# A nanobody against PemK, change by change

We start with a nanobody of 121 residues, modelled against the growth inhibitor PemK from Methanolobus halotolerans.

The target: MMRHGNTWKKSGSRKNMIAKWEVAVVDYPFTDGSGKKLRPTLVLTDPIQNDVILCQVTTKKPQDNYAVTLTSADMEYGPIKYPSWIRINKIFTLETKFIEFSIGKINQSKQHEVSSVLAKLFKNT

The starting nanobody: QVQLQESGGGLVQAGGSLRLSCAASGRVKLPLKSGWFRQAPGTEREFVAAIVTFPIRTYYADSVKGRFTISIDKAKNTVYLQMNSLKPEDTAVYYCAALTFEPDDDLKLYWGQGTQVTVSS

Co-folded model of the target and the binder:
């Protein structure tokens, strides 16, 4: 098996504007020491000086109370192949250059649900 | 089990054309992103072209822009690389790759086994 930390060529200029509520694939190093891995995320803000705030998306059901379901029915565009969860408590900041591409965008009903859980997270903790 | 299968490689004279195909089966059908990479003996694998599926967007290495075209036939789950104006420097094993959702690991990158392209002067 060949290893490639940057197997996907980035263009000489990144013309895509990532926007709030898009589901994006990011190249993010995780704490398990295995190196970089591409992960789906939900973009929570429009860019602020080339930074965005995101939270994790996963196909594995979390054990906490801050996860929100995500299926293709929740997407305005861009299908999700497997039922997933938006992990509202797994928030991080990333420079837009580390966003590889967008998968799609969540619909307004899901946006309201995510906003409600975000408010709950910061109110109760 | 092979989930990405390349075909269309071979021997061609400089200036000629080849079309590579990469057929996806099973879990790699309708990938989020597909691409072609190549590796010549004694070199590292290098990016050639990629296509994002939703919506369709294409990307090319500078060395192949204007000569190579990547495309996807969603109904056949097949990604193509049309290679025109081939040069001896394009000689390499060409690998296709696909990024797709995985039920147990969120996203996974799959690789084909490669197809040899040889461009004679």
């Amino acid at each position: 098996m060949m290893r490639h930390g940057n197997t996907w060529k980035k263009s000489g200029s990144r013309k895509n504007m990532i926007a709030k509520w898009e589901v994006a694939v990011v190249d993010y190093p995780f704490t398990d020491g295995s190196g970089k891995k591409l992960r789906p995320t939900l973009v929570l803000t429009d860019p602020i000086q080339n930074d965005v705030i995101l939270c994790q998306v996963t196909t594995k059901k979390p054990q906490d109370n801050y996860a929100v379901t995500l299926t293709s029915a929740d997407m305005e565009y861009g299908p999700i192949k497997y039922p997933s969860w938006i992990r509202i408590n797994k928030i991080f900041t990333l420079e837009t250059k580390f966003i590889e591409f967008s998968i799609g965008k969540i619909n307004q009903s899901k946006q309201h649900e995510v906003s409600s859980v975000l408010a709950k997270l910061f109110k109760n903790t | 089990q092979v989930q990405l299968q390349e075909s269309g490689g071979g021997l061609v004279q400089a200036g000629g054309s080849l079309r590579l195909s990469c057929a996806a089966s099973g879990r790699v059908k309708l990938p989020l992103k597909s691409g072609w990479f190549r590796q010549a003996p004694g070199t590292e694998r290098e990016f050639v072209a990629a296509i994002v599926t939703f919506p369709i967007r294409t990307y090319y290495a500078d060395s192949v822009k204007g000569r190579f075209t990547i495309s996807i036939d969603k109904a056949k789950n097949t990604v193509y690389l049309q290679m025109n104006s081939l040069k001896p420097e394009d000689t390499a094993v060409y690998y296709c790759a696909a990024l797709t959702f995985e039920p147990d690991d969120d996203l996974k990158l799959y690789w084909g086994q490669g197809t040899q392209v040889t461009v004679s002067s």

Numbering is sequential along each chain, with no antibody scheme. The binder's CDR3 makes most of the contact: its Phe101 sits among the target's Pro40, Ile80, Lys81, Tyr82 and Ile103, while residues 103 to 107 run along the target's segments 37–40 and 58–60. CDR1, CDR2 and framework side chains gather around the target's Trp8 and Phe101.

All structures and binding effects here come from a prediction model, with no laboratory test. We compare each mutant with the parent sequence, the best design so far.

## 1. S34A + R57K

The binder's Ser34, in CDR1, only grazes the target's Trp8, and its Arg57, in CDR2, has no lasting contact. With S34A + R57K, predicted affinity falls sharply. The model cannot place this mutant reliably. Both changes look mild, and the contacts do not explain the loss.

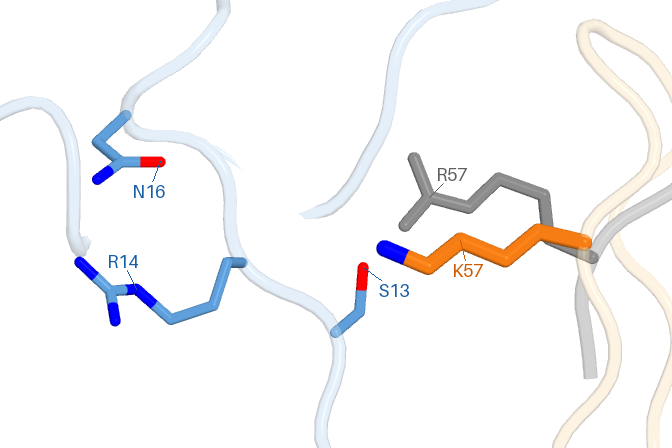
R57K near the target's Ser13, Arg14 and Asn16, with the old side chain gray, the new one orange and target residues blue. Only one of the repeated predictions is pictured each time, with dashes for its possible hydrogen bonds; the text goes by what most predictions agree on, which may be fewer bonds.

## 2. K33R + R57S

Now Arg57 becomes serine, and the binder's Lys33, which rests on the target's Trp8 and Phe101, becomes arginine. K33R + R57S yields a binder predicted to grip far less firmly than the parent sequence. No dependable pose emerges, and we cannot separate the added bulk at 33 from the lost charge at 57.

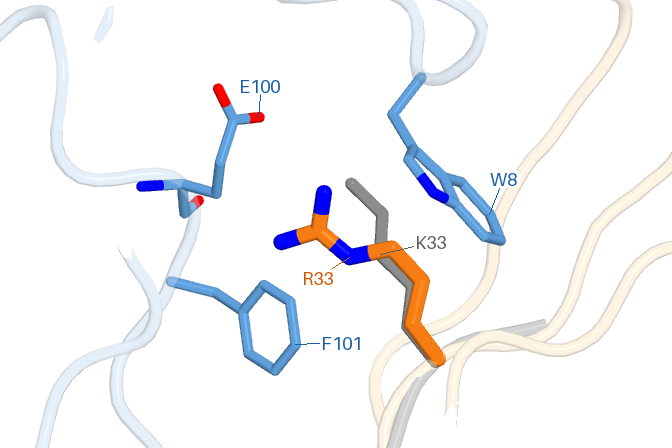
K33R laid onto the earlier pose, beside the target's Trp8, Glu100 and Phe101.

## 3. A97L + T100V

In CDR3, Ala97 lies against the target's Trp8, and Thr100 hydrogen-bonds to the target's Lys81. The computed consequence of A97L + T100V is greatly weakened binding. The pose becomes uncertain. Leucine may crowd the tryptophan, and valine lacks threonine's hydroxyl; either could matter.

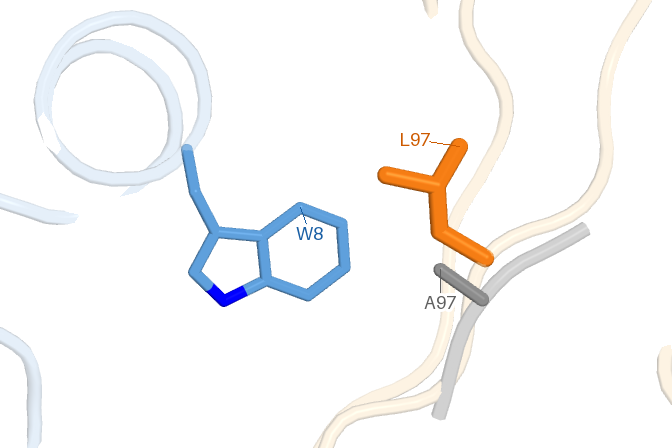
A97L beside the target's Trp8.

## 4. P103D

The binder's Pro103 leans on the target's Tyr82 and makes a backbone hydrogen bond to its Thr59. Following P103D, the nanobody is predicted to bind much more weakly. No convincing complex forms in the model. Proline's ring probably both braces CDR3 and suits the aromatic neighbour, whereas aspartate adds flexibility and charge to an already acidic loop.

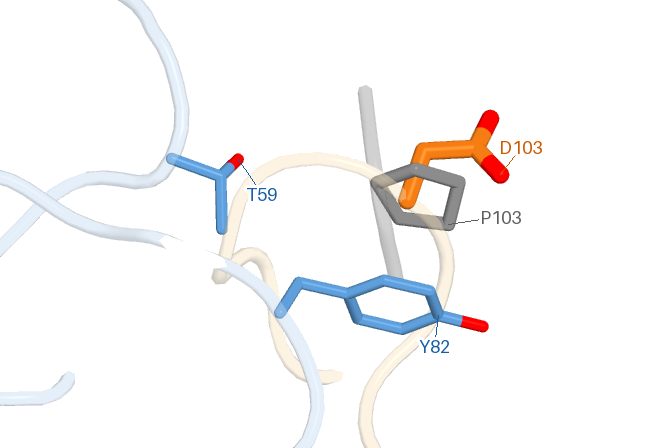
P103D laid onto the earlier pose, with the target's Thr59 and Tyr82.

## 5. F54H

In CDR2, Phe54 sits against the target's Pro79. Introducing F54H is expected to lower binding. The mutant's placement is unreliable, but the chemistry suggests a reason: proline pairs well with a hydrophobic aromatic face, and histidine's ring is smaller and more polar.

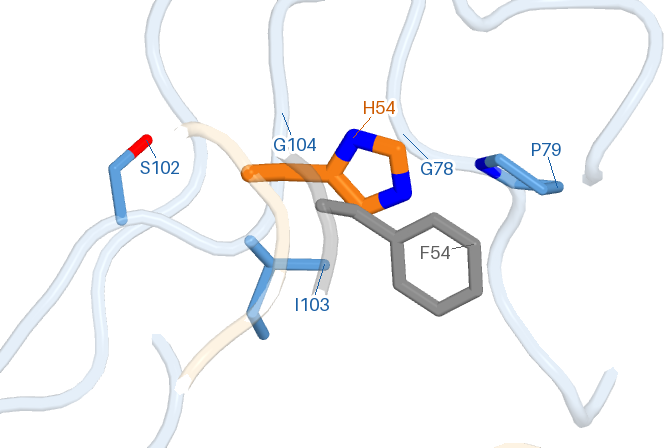
F54H near the target's Gly78, Pro79 and Ile103.

## 6. R57H

Here we take the binder's Arg57 alone, still without a regular partner on the target. When R57H modifies the binder, its predicted affinity falls. The pose is again in doubt. So arginine appears useful here, although its contacts do not tell us why.

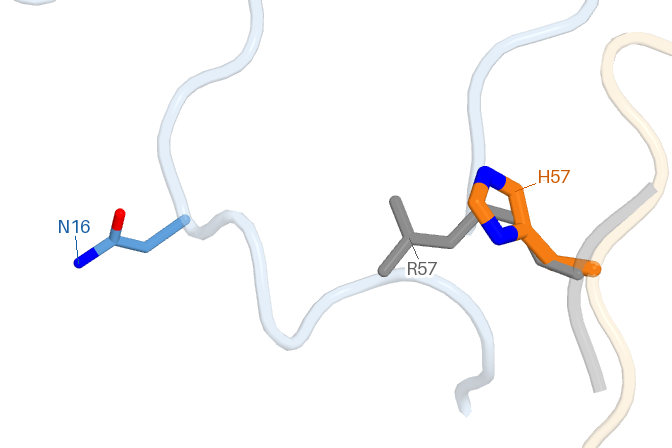
R57H near the target's Asn16.

## 7. F101W

We move to the binder's Phe101, nestled among the target's Pro40, Ile80, Lys81, Tyr82 and Ile103. F101W yields a binder predicted to grip about as firmly as the parent sequence. Tryptophan keeps Pro40, Ile80 and Ile103 but trades Lys81 and Tyr82 for the target's Val57 and Thr59, whose backbone also gains a hydrogen bond with the binder's Asp105. The pocket seems to accept either ring. We keep phenylalanine.

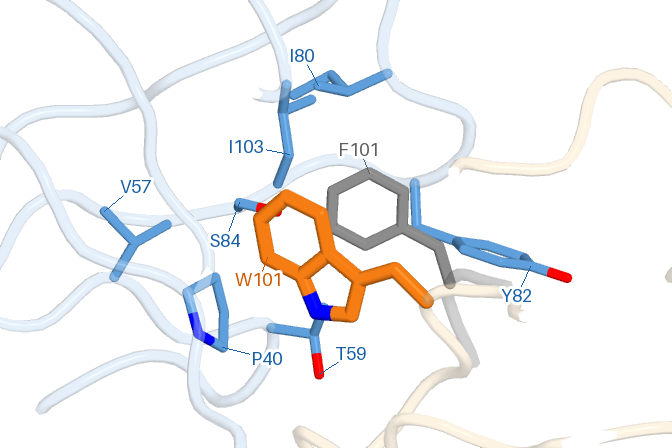
F101W among the target's Pro40, Val57, Thr59, Ile80, Tyr82 and Ile103.

## 8. K29D

In CDR1, Lys29 makes a backbone hydrogen bond to the target's Lys81, bringing positive residues together. The predicted consequence of K29D is strengthened binding. Aspartate lies against Lys81 and forms a salt bridge with it, so attraction probably replaces repulsion.

Elsewhere, the binder's Lys33 pairs with the target's Glu100, and the binder's Phe101 reaches Pro79. Its Arg27 and Thr100 lose their hydrogen bonds to Lys81, and its Leu107 leaves the target's Leu38. K29D joins the parent sequence.

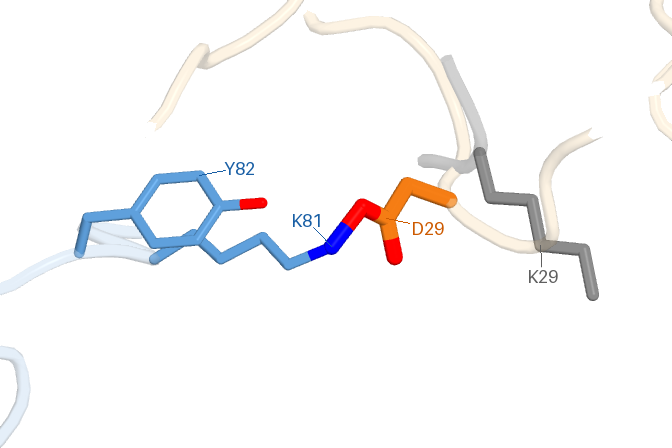
K29D beside the target's Lys81 and Tyr82.

## 9. K33R + D106N

The binder's Lys33 now touches the target's Trp8, Phe101 and Glu100. Its Asp106, in CDR3, rests on the target's Pro40 and Thr58 and hydrogen-bonds to Thr58 and Thr59. Following K33R + D106N, predicted binding is far weaker, and no trustworthy pose remains. Swapping a carboxylate for an amide could disrupt those hydrogen bonds, but this pair cannot establish that.

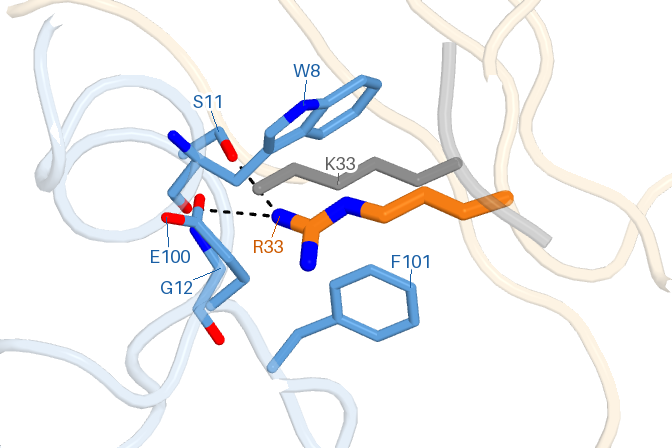
K33R near the target's Trp8, Glu100 and Phe101.

## 10. G35D

The binder's Gly35, in CDR1, merely brushes the target's Trp8. Introducing G35D is predicted to raise binding. Yet the aspartate finds no consistent partner. The binder's Arg45 picks up the target's Arg3, and its Lys33 leaves Trp8. These contacts do not explain the gain, which may be indirect. We carry G35D forward alongside K29D.

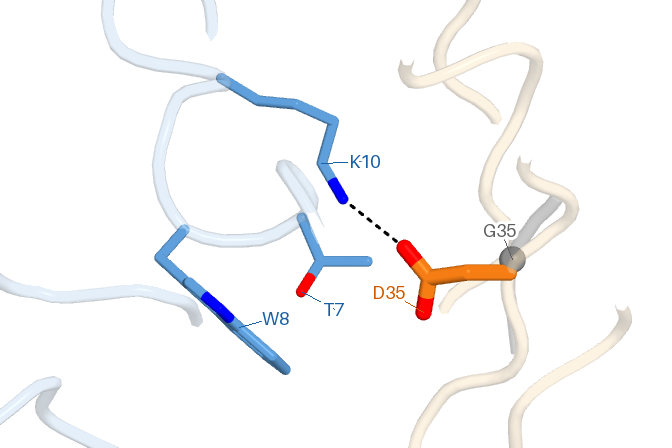
G35D near the target's Thr7, Trp8 and Lys10.

## 11. P103D

We revisit Pro103 in this updated parent sequence, where it still meets the target's Tyr82 and Thr59. With P103D, predicted affinity drops steeply, and once more the model cannot settle on a pose. The same result in both backgrounds supports the idea that proline shapes this loop.

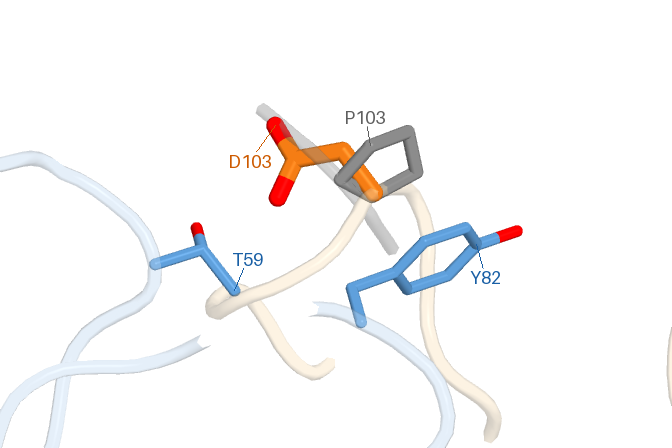
P103D overlaid on the earlier pose, next to the target's Thr59 and Tyr82.

## 12. L99A

In CDR3, Leu99 spans the target's Leu38 and Phe101. L99A yields a binder expected to grip less firmly than the parent sequence. Alanine keeps only Phe101, and the pose moves. The binder's Leu32, Lys33 and Phe54 gain the target's Pro79, Trp8 and Gly78, respectively. But the Glu100 salt bridge and the Arg3 contact go, and the binder's Val52 leaves the target's Phe101. Leucine probably fills a hydrophobic space that a methyl group cannot.

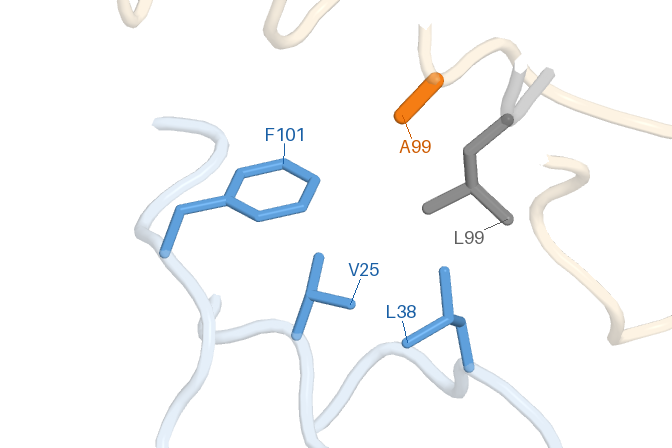
L99A with the target's Val25, Leu38 and Phe101.

## 13. K33R

This time Lys33 changes alone, starting from a salt bridge to the target's Glu100 and contact with its Phe101. The computed consequence of K33R is essentially preserved binding. Arginine keeps Phe101 and reaches Trp8, while the salt bridge and the Arg3 contact disappear, plausibly an even trade. We keep lysine. This casts suspicion on R57S and D106N in the earlier pairs, although their backgrounds differ.

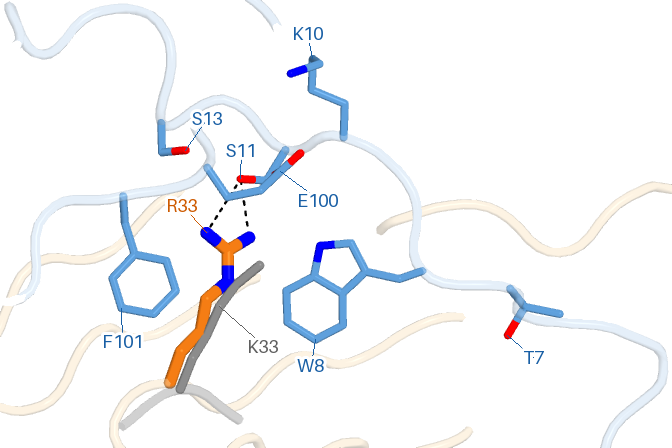
K33R among the target's Trp8, Ser11, Glu100 and Phe101.

## 14. E102P

The binder's Glu102, in CDR3, only skims the target's Thr59 and Tyr82. Following E102P, the nanobody is predicted to bind much more weakly. Proline just grazes Tyr82, and the binder shifts. Its Leu107 regains the target's Leu38, but its Phe101 leaves Pro79, and the Glu100 and Arg3 contacts are lost. A rigid ring just before Pro103 probably distorts the loop.

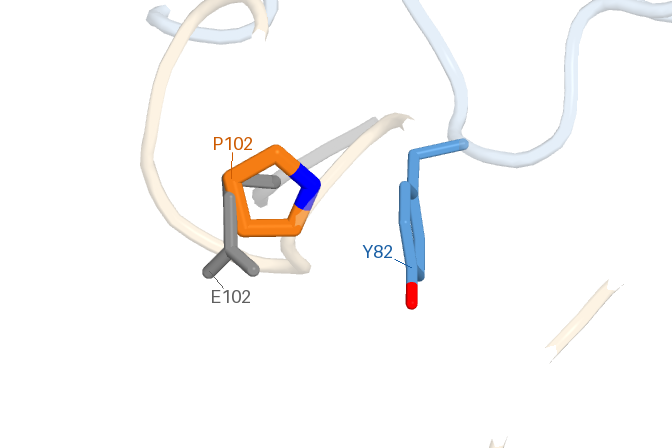
E102P beside the target's Tyr82.

## 15. D105S + D106N

The binder's Asp105 forms a salt bridge with the target's Lys37, while Asp106 holds its hydrogen bonds to Thr58 and Thr59. Introducing D105S + D106N is expected to lower binding. Serine only brushes Thr59, and asparagine rests on the target's Arg39, with the salt bridge and hydrogen bonds gone. The binder's Lys33 trades Glu100 for Trp8, its Phe101 loses Ile103, and its Arg45 loses Arg3. This basic stretch of the target probably prefers acids, though we cannot divide the loss between the changes.

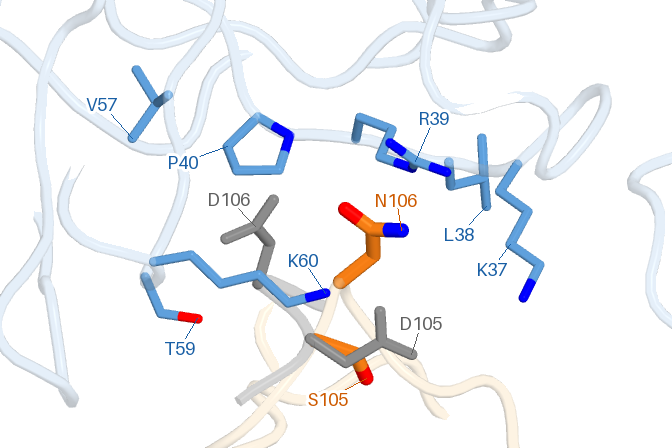
D105S + D106N near the target's Lys37, Arg39, Pro40, Thr59 and Lys60.

## 16. Y59W + E102D

In the parent sequence, CDR2's Tyr59 lies on the target's Ser13, and Glu102 remains at the fringe of the target's Thr59 and Tyr82. With Y59W + E102D, predicted affinity rises. Tryptophan covers the target's Ser11 and Gly12, while aspartate stays as peripheral as glutamate. The Lys37 salt bridge and the Arg3 contact are lost. A broad ring may suit that small-residue loop, but neither change is tested alone. Both are carried forward.

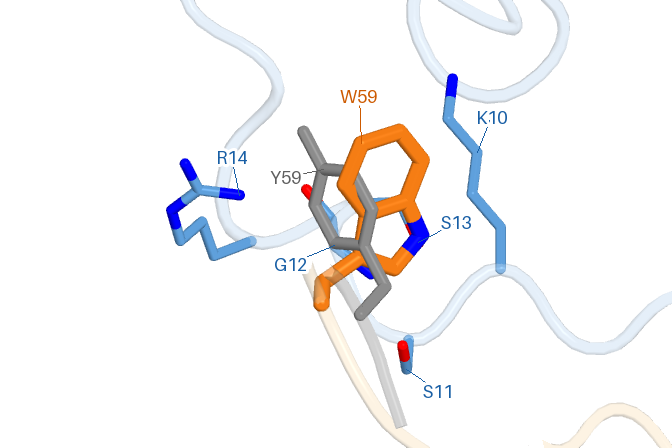
Y59W beside the target's Ser11, Gly12 and Ser13.

## What this target wants

The best design carries K29D + G35D + Y59W + E102D. It is predicted to bind far better than the start, with a confidently modelled interface.

Its sequence: QVQLQESGGGLVQAGGSLRLSCAASGRVDLPLKSDWFRQAPGTEREFVAAIVTFPIRTWYADSVKGRFTISIDKAKNTVYLQMNSLKPEDTAVYYCAALTFDPDDDLKLYWGQGTQVTVSS

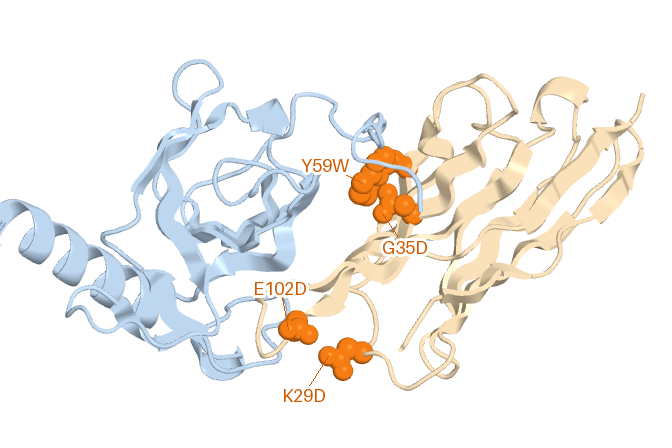
The whole final complex, with the target pale blue, the binder pale orange and side chains that differ from the start as orange spheres.

The predictions favor a hydrophobic centre. The binder needs a large aromatic at 101, phenylalanine or tryptophan, by the target's Ile80 and Ile103; leucine at 99 against Leu38 and the target's Phe101; and phenylalanine at 54 on Pro79. Binder Leu32, Val52, Leu107 and Phe37 add packing, though none is varied here. Position 33 accepts lysine or arginine.

Around that centre, they favor acids facing the target's basic residues: binder Asp29 at Lys81, and probably Asp106, which in the final model pairs with Arg39 and hydrogen-bonds to Thr58 and Thr59. They also favor Pro103 against the target's Tyr82, Asp35 for unclear reasons, and Trp59 with Asp102 as a pair.

The models argue against aspartate at binder position 103, proline at 102, alanine at 99, histidine at 54, neutralizing 105 and 106 together, and combining Leu97 with Val100. Finally, they favor leaving Arg57 alone: although it ends up near the like-charged target Arg14, every mutant replacing it is predicted to bind more weakly.